# A nanobody against a Rubisco small subunit domain

The target is a ribulose bisphosphate carboxylase small subunit domain-containing protein from Nostocales.

Target sequence: MLSQGYRIGLEHVDARRFRTGSWASCATVQTQDEKEAIAALSACLSEHNNEYVRLFGIDPSAERRVLETIIQRPES

Starting nanobody, numbered sequentially along the chain: EVQLQASGGGLVQAGGSLRLSCAASGRTSSIYIMAWFRQAPGKEREFVTAIRWSGGSTSYTDSVKGRFTISRDNAKNTVYLEMNSLKPEDTAVYYCATPRRNLEGLLQYPELYDYWGQGTQVTVSS

Here is the predicted structure of the unmutated complex.
Amino acid sequence: MLSQGYRIGLEHVDARRFRTGSWASCATVQTQDEKEAIAALSACLSEHNNEYVRLFGIDPSAERRVLETIIQRPES
Amino acid sequence: EVQLQASGGGLVQAGGSLRLSCAASGRTSSIYIMAWFRQAPGKEREFVTAIRWSGGSTSYTDSVKGRFTISRDNAKNTVYLEMNSLKPEDTAVYYCATPRRNLEGLLQYPELYDYWGQGTQVTVSS
């Protein structure tokens, strides 16, 4: 993702608000440094440890999201 | 709250096989995925393979595809790594690990794993 020039976005949402699609941003992840990106990701996952967290790339040329995927789900 | 015990390492000649086990105990109902990492001397810990607890989907790093197979035994809360066609480059301490939450992506990053077993040494002689 970073090697393709994309910026990385992280969002979280609890189980109740997941159904309405009310995702909130984690502390904005705008770095191009892989180590800093992993540290921010780890912090977001830990801070929102019982929530959905999704990861996406932001294509700077198209200003749109790409490669969106859920990387964490709450416990059932 | 989750304890992991890796075992099955040893010394083997190139082309040989080994089977590693990772036994989980404690709050095993909180396990969603189990991964194997390895660390060779002087190198960073690298992802080898992972298996999802439910559904059994697997992923492998490219260098082990076709040679290594991960599996699980639900009744024993144990994950196995069958390593075939071993090469000297496979020499490393092998660790099993699991995150404390339901991680579904970015499985290759050890920073996202919370519980780690003790390593088991695999040595492949030429």

Every structure and binding outcome here is a computed prediction, and none is measured.

## CDR3 at the target's strand and helix

The first variant is Y32I/L103Y/E104M. In the binder, Tyr32 of CDR1 rests against target Glu75, and Leu103 grazes target Leu45 and Ile71. Binder Glu104 makes a backbone hydrogen bond with target Ile71 and a salt bridge with Arg73. By the model's reckoning, this variant binds more weakly than the starting design. It has no reliable pose, and no single mutation can be blamed.

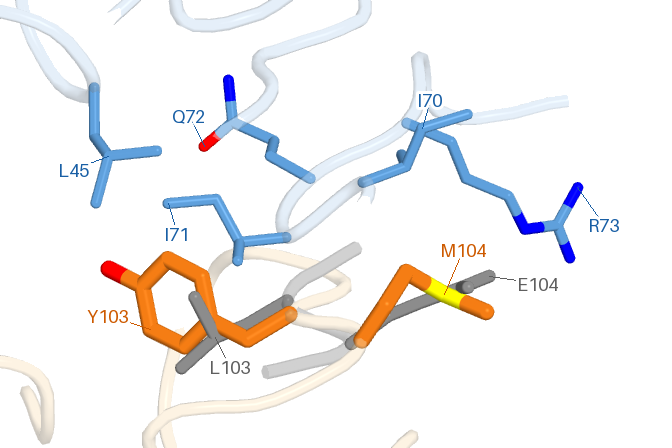
E104M and L103Y near target Leu45, Ile71 and Arg73, with old side chains gray, new ones orange and target residues blue. Only one of the repeated predictions is pictured each time, with dashes for its possible hydrogen bonds; some don't hold up in repeat predictions, and the text doesn't count them.

E104A alone removes the carboxylate that pairs with target Arg73. The mutation is predicted to be roughly affinity-neutral, so the start remains the working design. The salt bridge may be dispensable, although the pose is too uncertain to show what alanine retains.

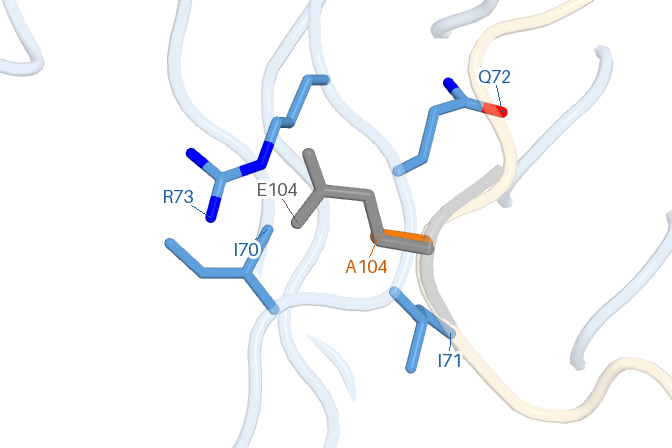
E104A beside target Ile71 and Arg73.

Y109R replaces a CDR3 tyrosine that hydrogen-bonds to target Glu34 and lies against Ile38, both on a helix. Per the model, it probably lowers affinity, and it is dropped. No dependable pose emerges. Arginine could in principle pair with Glu34, but it may cover Ile38 less well than a ring does.

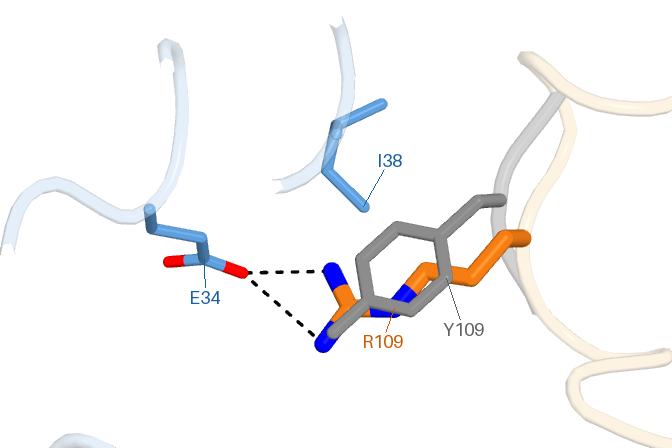
Y109R near target Glu34 and Ile38.

R101Q/L103F/Y109L changes that tyrosine again, along with binder Arg101, which leans on target Gln72, and the lightly engaged Leu103. The model rates this variant a weaker binder than the working design and cannot place it confidently. Losing the ring at 109 may contribute, but the effects are inseparable.

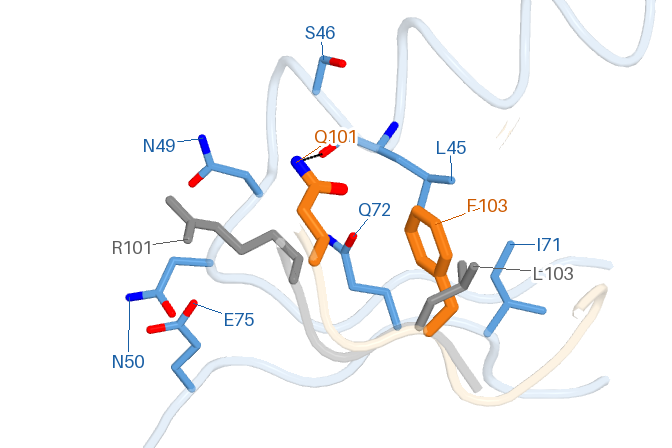
R101Q and L103F near target Leu45, Asn49 and Gln72.

R100K/E104D/Y109F makes conservative changes at binder Arg100, which brushes target Ser46 and Asn49, at salt-bridging Glu104, and at Tyr109 on the helix. Its predicted effect is about neutral, and it is not adopted. Lys100 finds no steady partner, while Asp104 keeps the backbone bond and salt bridge. Phe109 still covers target Ile38 without bonding to Glu34, suggesting that the ring matters more than the hydroxyl.

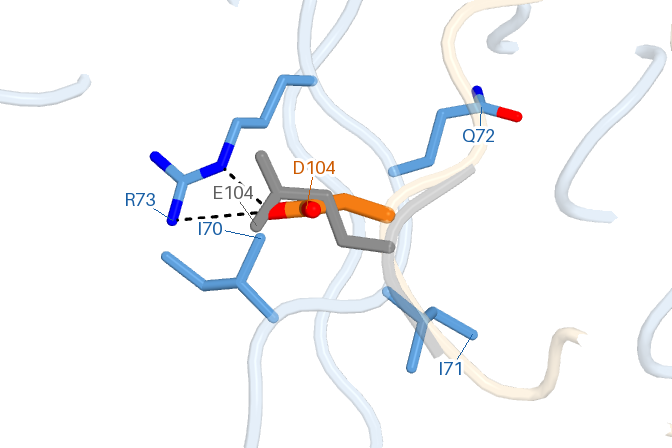
E104D beside target Ile71 and Arg73.

## The base of CDR3

R100A truncates the arginine that lightly touches target Ser46 and Asn49. Per the model, it probably boosts affinity, and the variant becomes the working design. Ala100 makes no steady contact in this model, so new contacts do not explain the gain. A long, charged side chain may be a burden here, which would also fit the lack of improvement in the lysine variant.

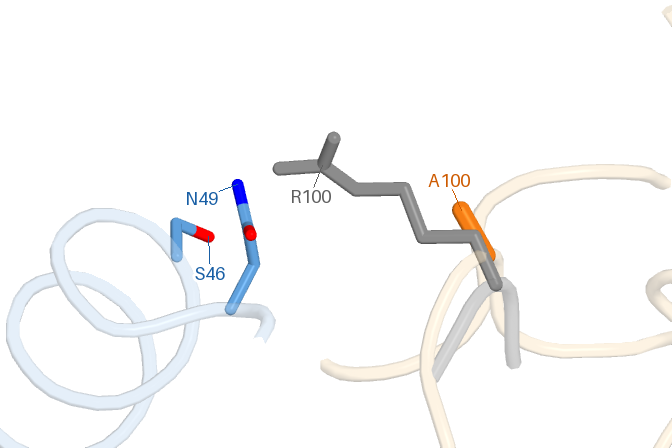
R100A near target Ser46 and Asn49.

R101G removes the neighboring side chain, which now lies against target Leu45, Asn49 and Gln72 and hydrogen-bonds to Gln72. By the model's reckoning, this variant is a stronger binder, and it is carried forward.

Gly101 only skims Asn49 and Gln72, but contacts shift along the loop. Binder Leu103 settles on target Leu45, Leu112 reaches Leu41, and Glu111 gains a hydrogen bond involving the backbone with Ser42. Meanwhile, binder Gly105 loses its backbone bond to target Ile71, and Leu106 leaves Leu41 and Leu55. Glycine's small size and flexibility may let CDR3 sit better on the helix.

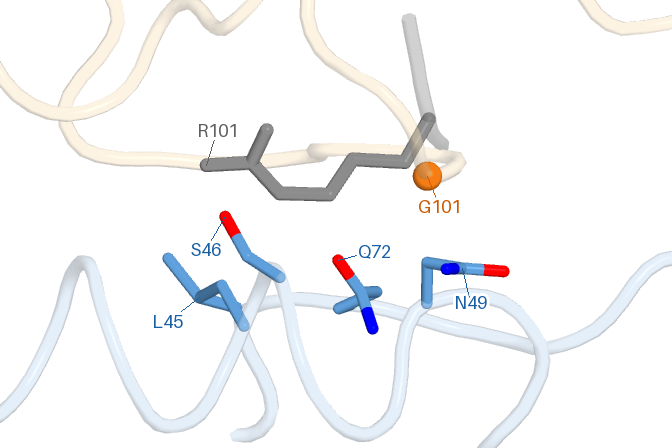
R101G near target Leu45, Asn49 and Gln72.

## The helix face and its surroundings

In Y32H/G55S/L112F, the binder residues replaced are Tyr32, now hydrogen-bonded to target Glu75; Gly55 of CDR2, which has no steady contact; and Leu112, which covers target Leu41, Ser42 and Leu45. The combination is predicted to enhance affinity and becomes the working design.

His32 stays against Glu75 without the hydrogen bond, and Ser55 makes no lasting contact. Phe112 keeps the leucine's partners and adds Ile38. A broad ring spanning successive helical turns is a plausible source of the gain, though no variant isolates it.

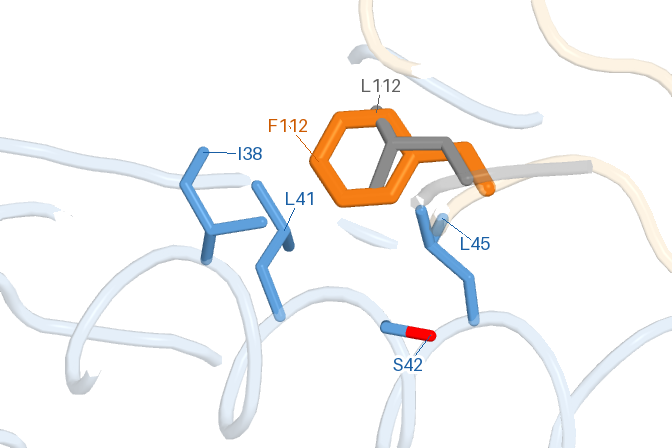
L112F against target Ile38, Leu41, Ser42 and Leu45.

P110K changes a CDR3 proline with no steady target contact. Per the model, it probably leaves affinity about the same, and it is not retained at this point. Lysine is similarly unengaged, so the loop seems not to need proline's rigidity.

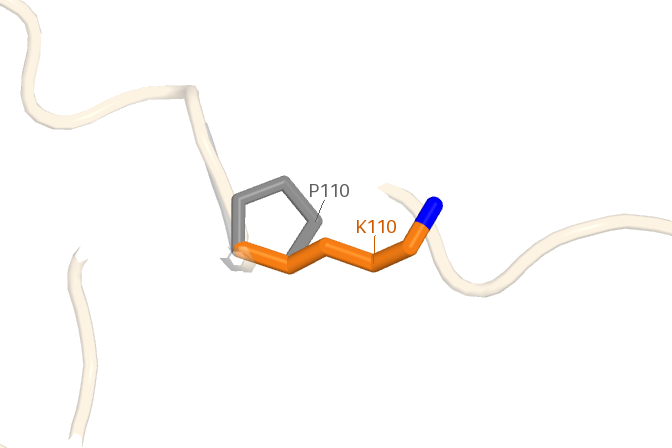
P110K, with no target residue close enough to be drawn.

S30Y/G101R/F112Y alters binder Ser30, which grazes target Glu75, Gly101 beside target Asn49 and Gln72, and Phe112 on the helix. The model judges this variant a far weaker binder than the working design and finds no trustworthy pose. Restoring Arg101 reverses an earlier gain, and a hydroxyl at 112 may be costly to bury, but their shares are unknown.

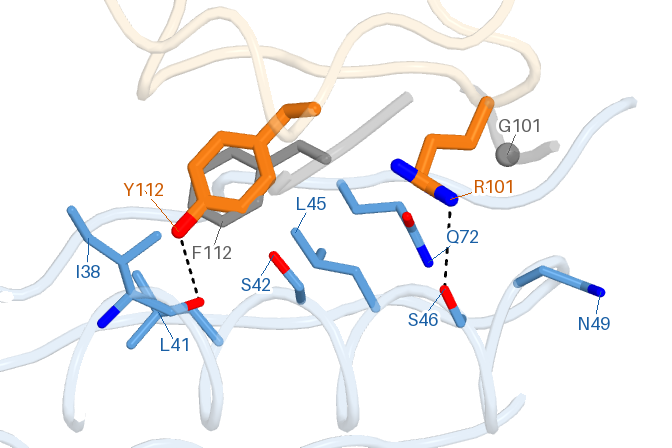
F112Y and G101R near target Ile38, Leu41, Leu45, Asn49 and Gln72.

L103T/F112I/D114S replaces binder Leu103, which sits on target Leu45, the helix-spanning Phe112, and Asp114, which hydrogen-bonds to target Ser46. It is classed as strongly affinity-reducing in the prediction and is discarded.

Thr103 trades Leu45 for a hydrogen bond to target Gln72, Ile112 holds only Leu45, and Ser114 merely brushes Ser46. Binder Glu104 and Leu106 gain packing on target Ile71 and Leu41, respectively. All three mutations loosen contact with the helix, which probably outweighs those additions.

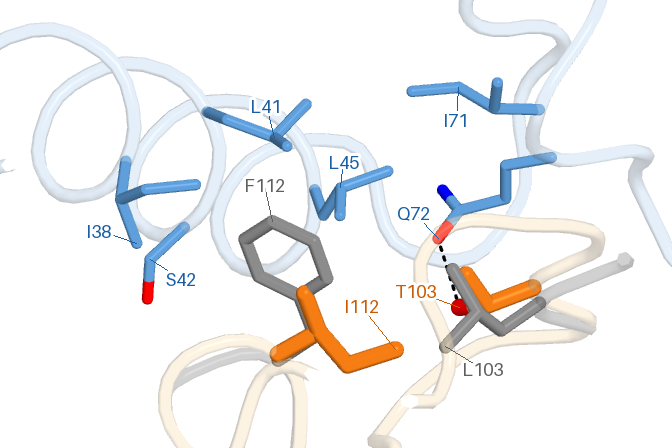
F112I and L103T near target Ile38, Leu41, Leu45 and Gln72.

## The strand edge and adjoining loop

R52Y/E104D/P110K changes binder Arg52 in CDR2 and Pro110, neither in steady contact, together with Glu104, which bonds to target Ile71 and pairs with Arg73. Per the model, the set probably raises affinity, and it becomes the working design.

Tyr52 and Lys110 have no consistent partners, and Asp104 keeps only the backbone bond to Ile71. The contacts do not explain the gain, but losing the salt bridge again appears tolerable.

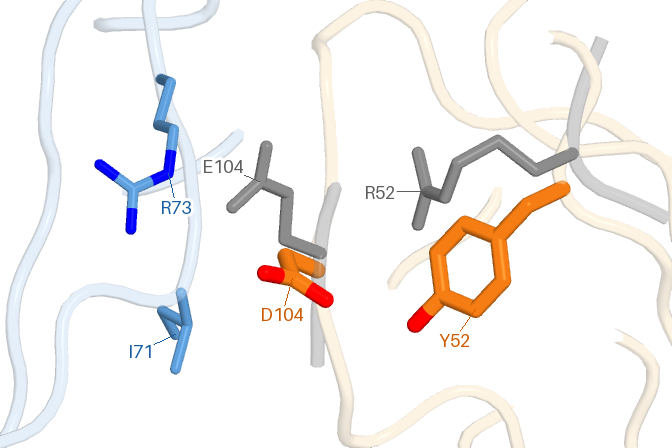
E104D and R52Y, shown with target Ile71 and Arg73.

N102Q lengthens a binder residue whose backbone hydrogen-bonds to that of target Arg73. By the model's reckoning, this variant binds about as well as the working design, which keeps Asn102. Glutamine preserves the bond and adds packing on target Arg73 and Glu75, but binder Asp114 loses its bond to target Ser46. These changes may cancel.

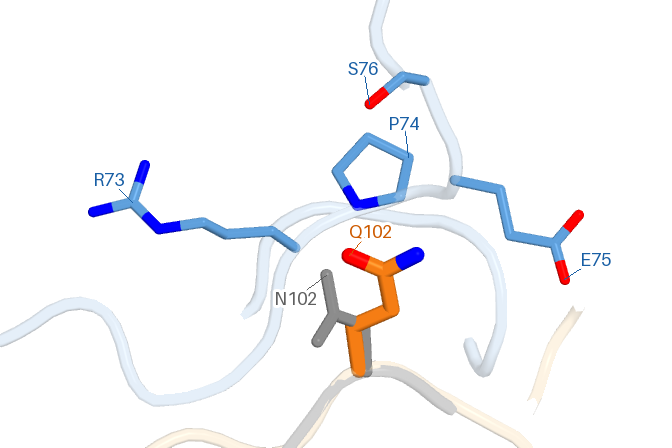
N102Q beside target Arg73, Pro74 and Glu75.

## Side chains around target Leu45 and Ile38

S30H/L103F/Y109T replaces binder Ser30, lightly touching target Glu75, Leu103 on target Leu45, and Tyr109, which now only packs against target Ile38. The prediction classes it as sharply affinity-reducing, and it is set aside. Without a reliable pose the cause is uncertain, though threonine offers Ile38 much less surface than tyrosine.

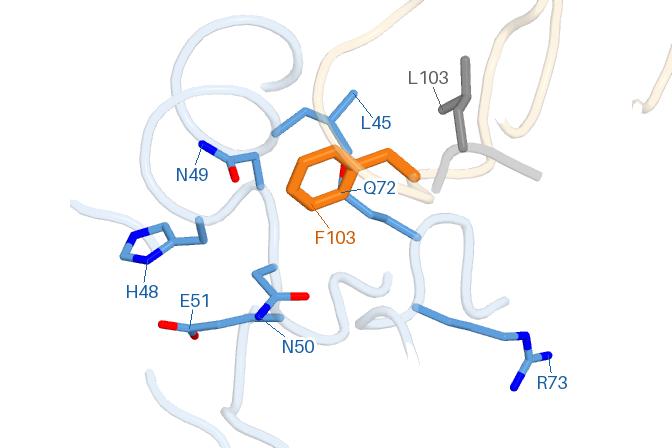
L103F near target Leu45, Asn49 and Gln72, with the variant laid onto the earlier design's pose.

E111I changes a binder glutamate that lies against target Ile38 and shares a backbone hydrogen bond with Ser42. Per the model, it probably lowers affinity greatly, and Glu111 stays. Ile111 keeps the bond and packs on Ser42 but leaves Ile38, while binder Ala100 loses a contact it has acquired with target Asn49. Isoleucine branches close to the backbone and may lack glutamate's reach, so greater hydrophobicity need not mean better packing.

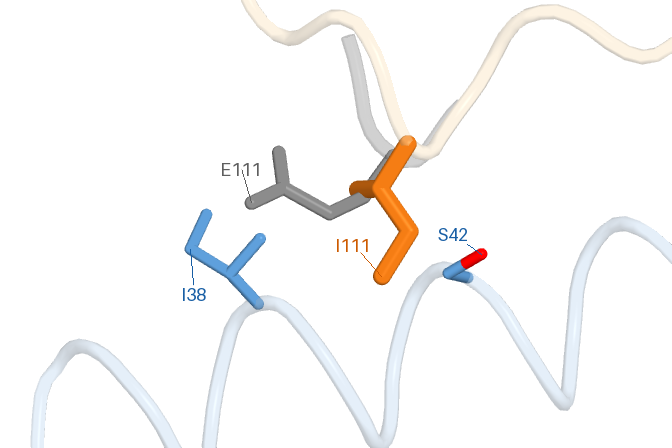
E111I beside target Ile38 and Ser42.

Y109L, alone this time, replaces the ring lying on target Ile38. By the model's reckoning, this variant is a far weaker binder than the working design, and it has no dependable pose. Since Tyr109 no longer bonds to target Glu34, the likely loss is the flat aromatic surface. That fits the poorer predictions for variants with arginine or threonine here and the neutral one with phenylalanine.

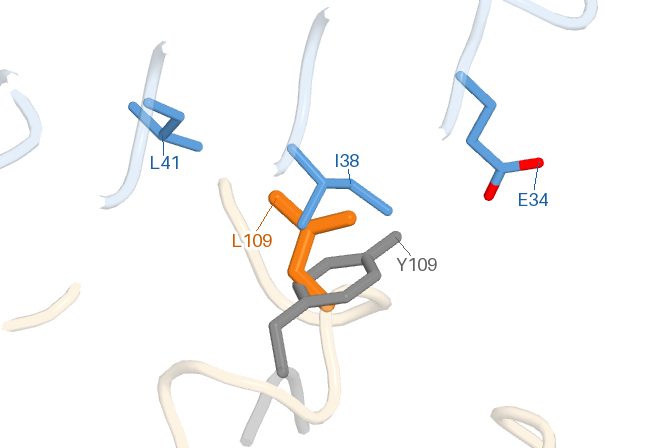
Y109L near target Glu34, Ile38 and Leu41.

## What the target wants from a binder

The best design carries Y32H/R52Y/G55S/R100A/R101G/E104D/P110K/L112F. It is predicted to bind far better than the start, with moderate confidence in the modelled interface.

Final sequence: EVQLQASGGGLVQAGGSLRLSCAASGRTSSIHIMAWFRQAPGKEREFVTAIYWSSGSTSYTDSVKGRFTISRDNAKNTVYLEMNSLKPEDTAVYYCATPAGNLDGLLQYKEFYDYWGQGTQVTVSS

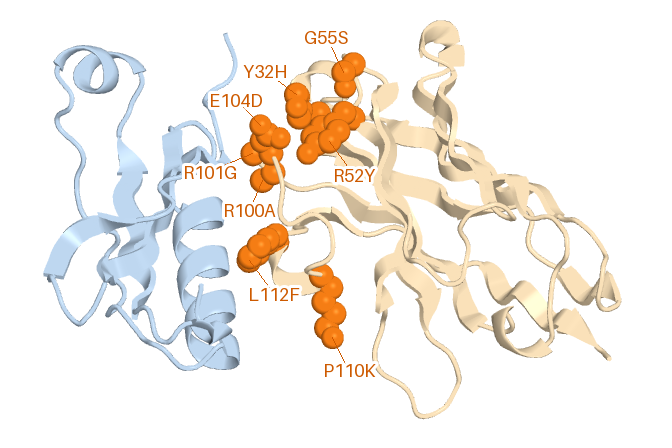
The final complex, with the target pale blue, the binder pale orange and side chains that differ from the start as orange spheres.

The predictions favor a CDR3 that covers the target's helix at Ile38, Leu41, Ser42 and Leu45. On the binder, that means an aromatic ring at 109, phenylalanine at 112, leucine at 103 and glutamate at 111, with Asp114 bonding to target Ser46. Small residues at 100 and 101 appear to help the loop settle.

Alongside the helix, binder positions 102 and 104 pair backbone to backbone with target Arg73 and Ile71, while binder Leu106 packs on Ile71. Both backbone positions tolerate some side-chain change, and the salt bridge to Arg73 looks optional.

The predictions disfavor arginine at binder positions 100 and 101, nonaromatic residues at 109 and isoleucine at 111. Tyrosine or isoleucine at 112 and replacements for Leu103 also warrant caution, although that evidence comes only from combined mutations.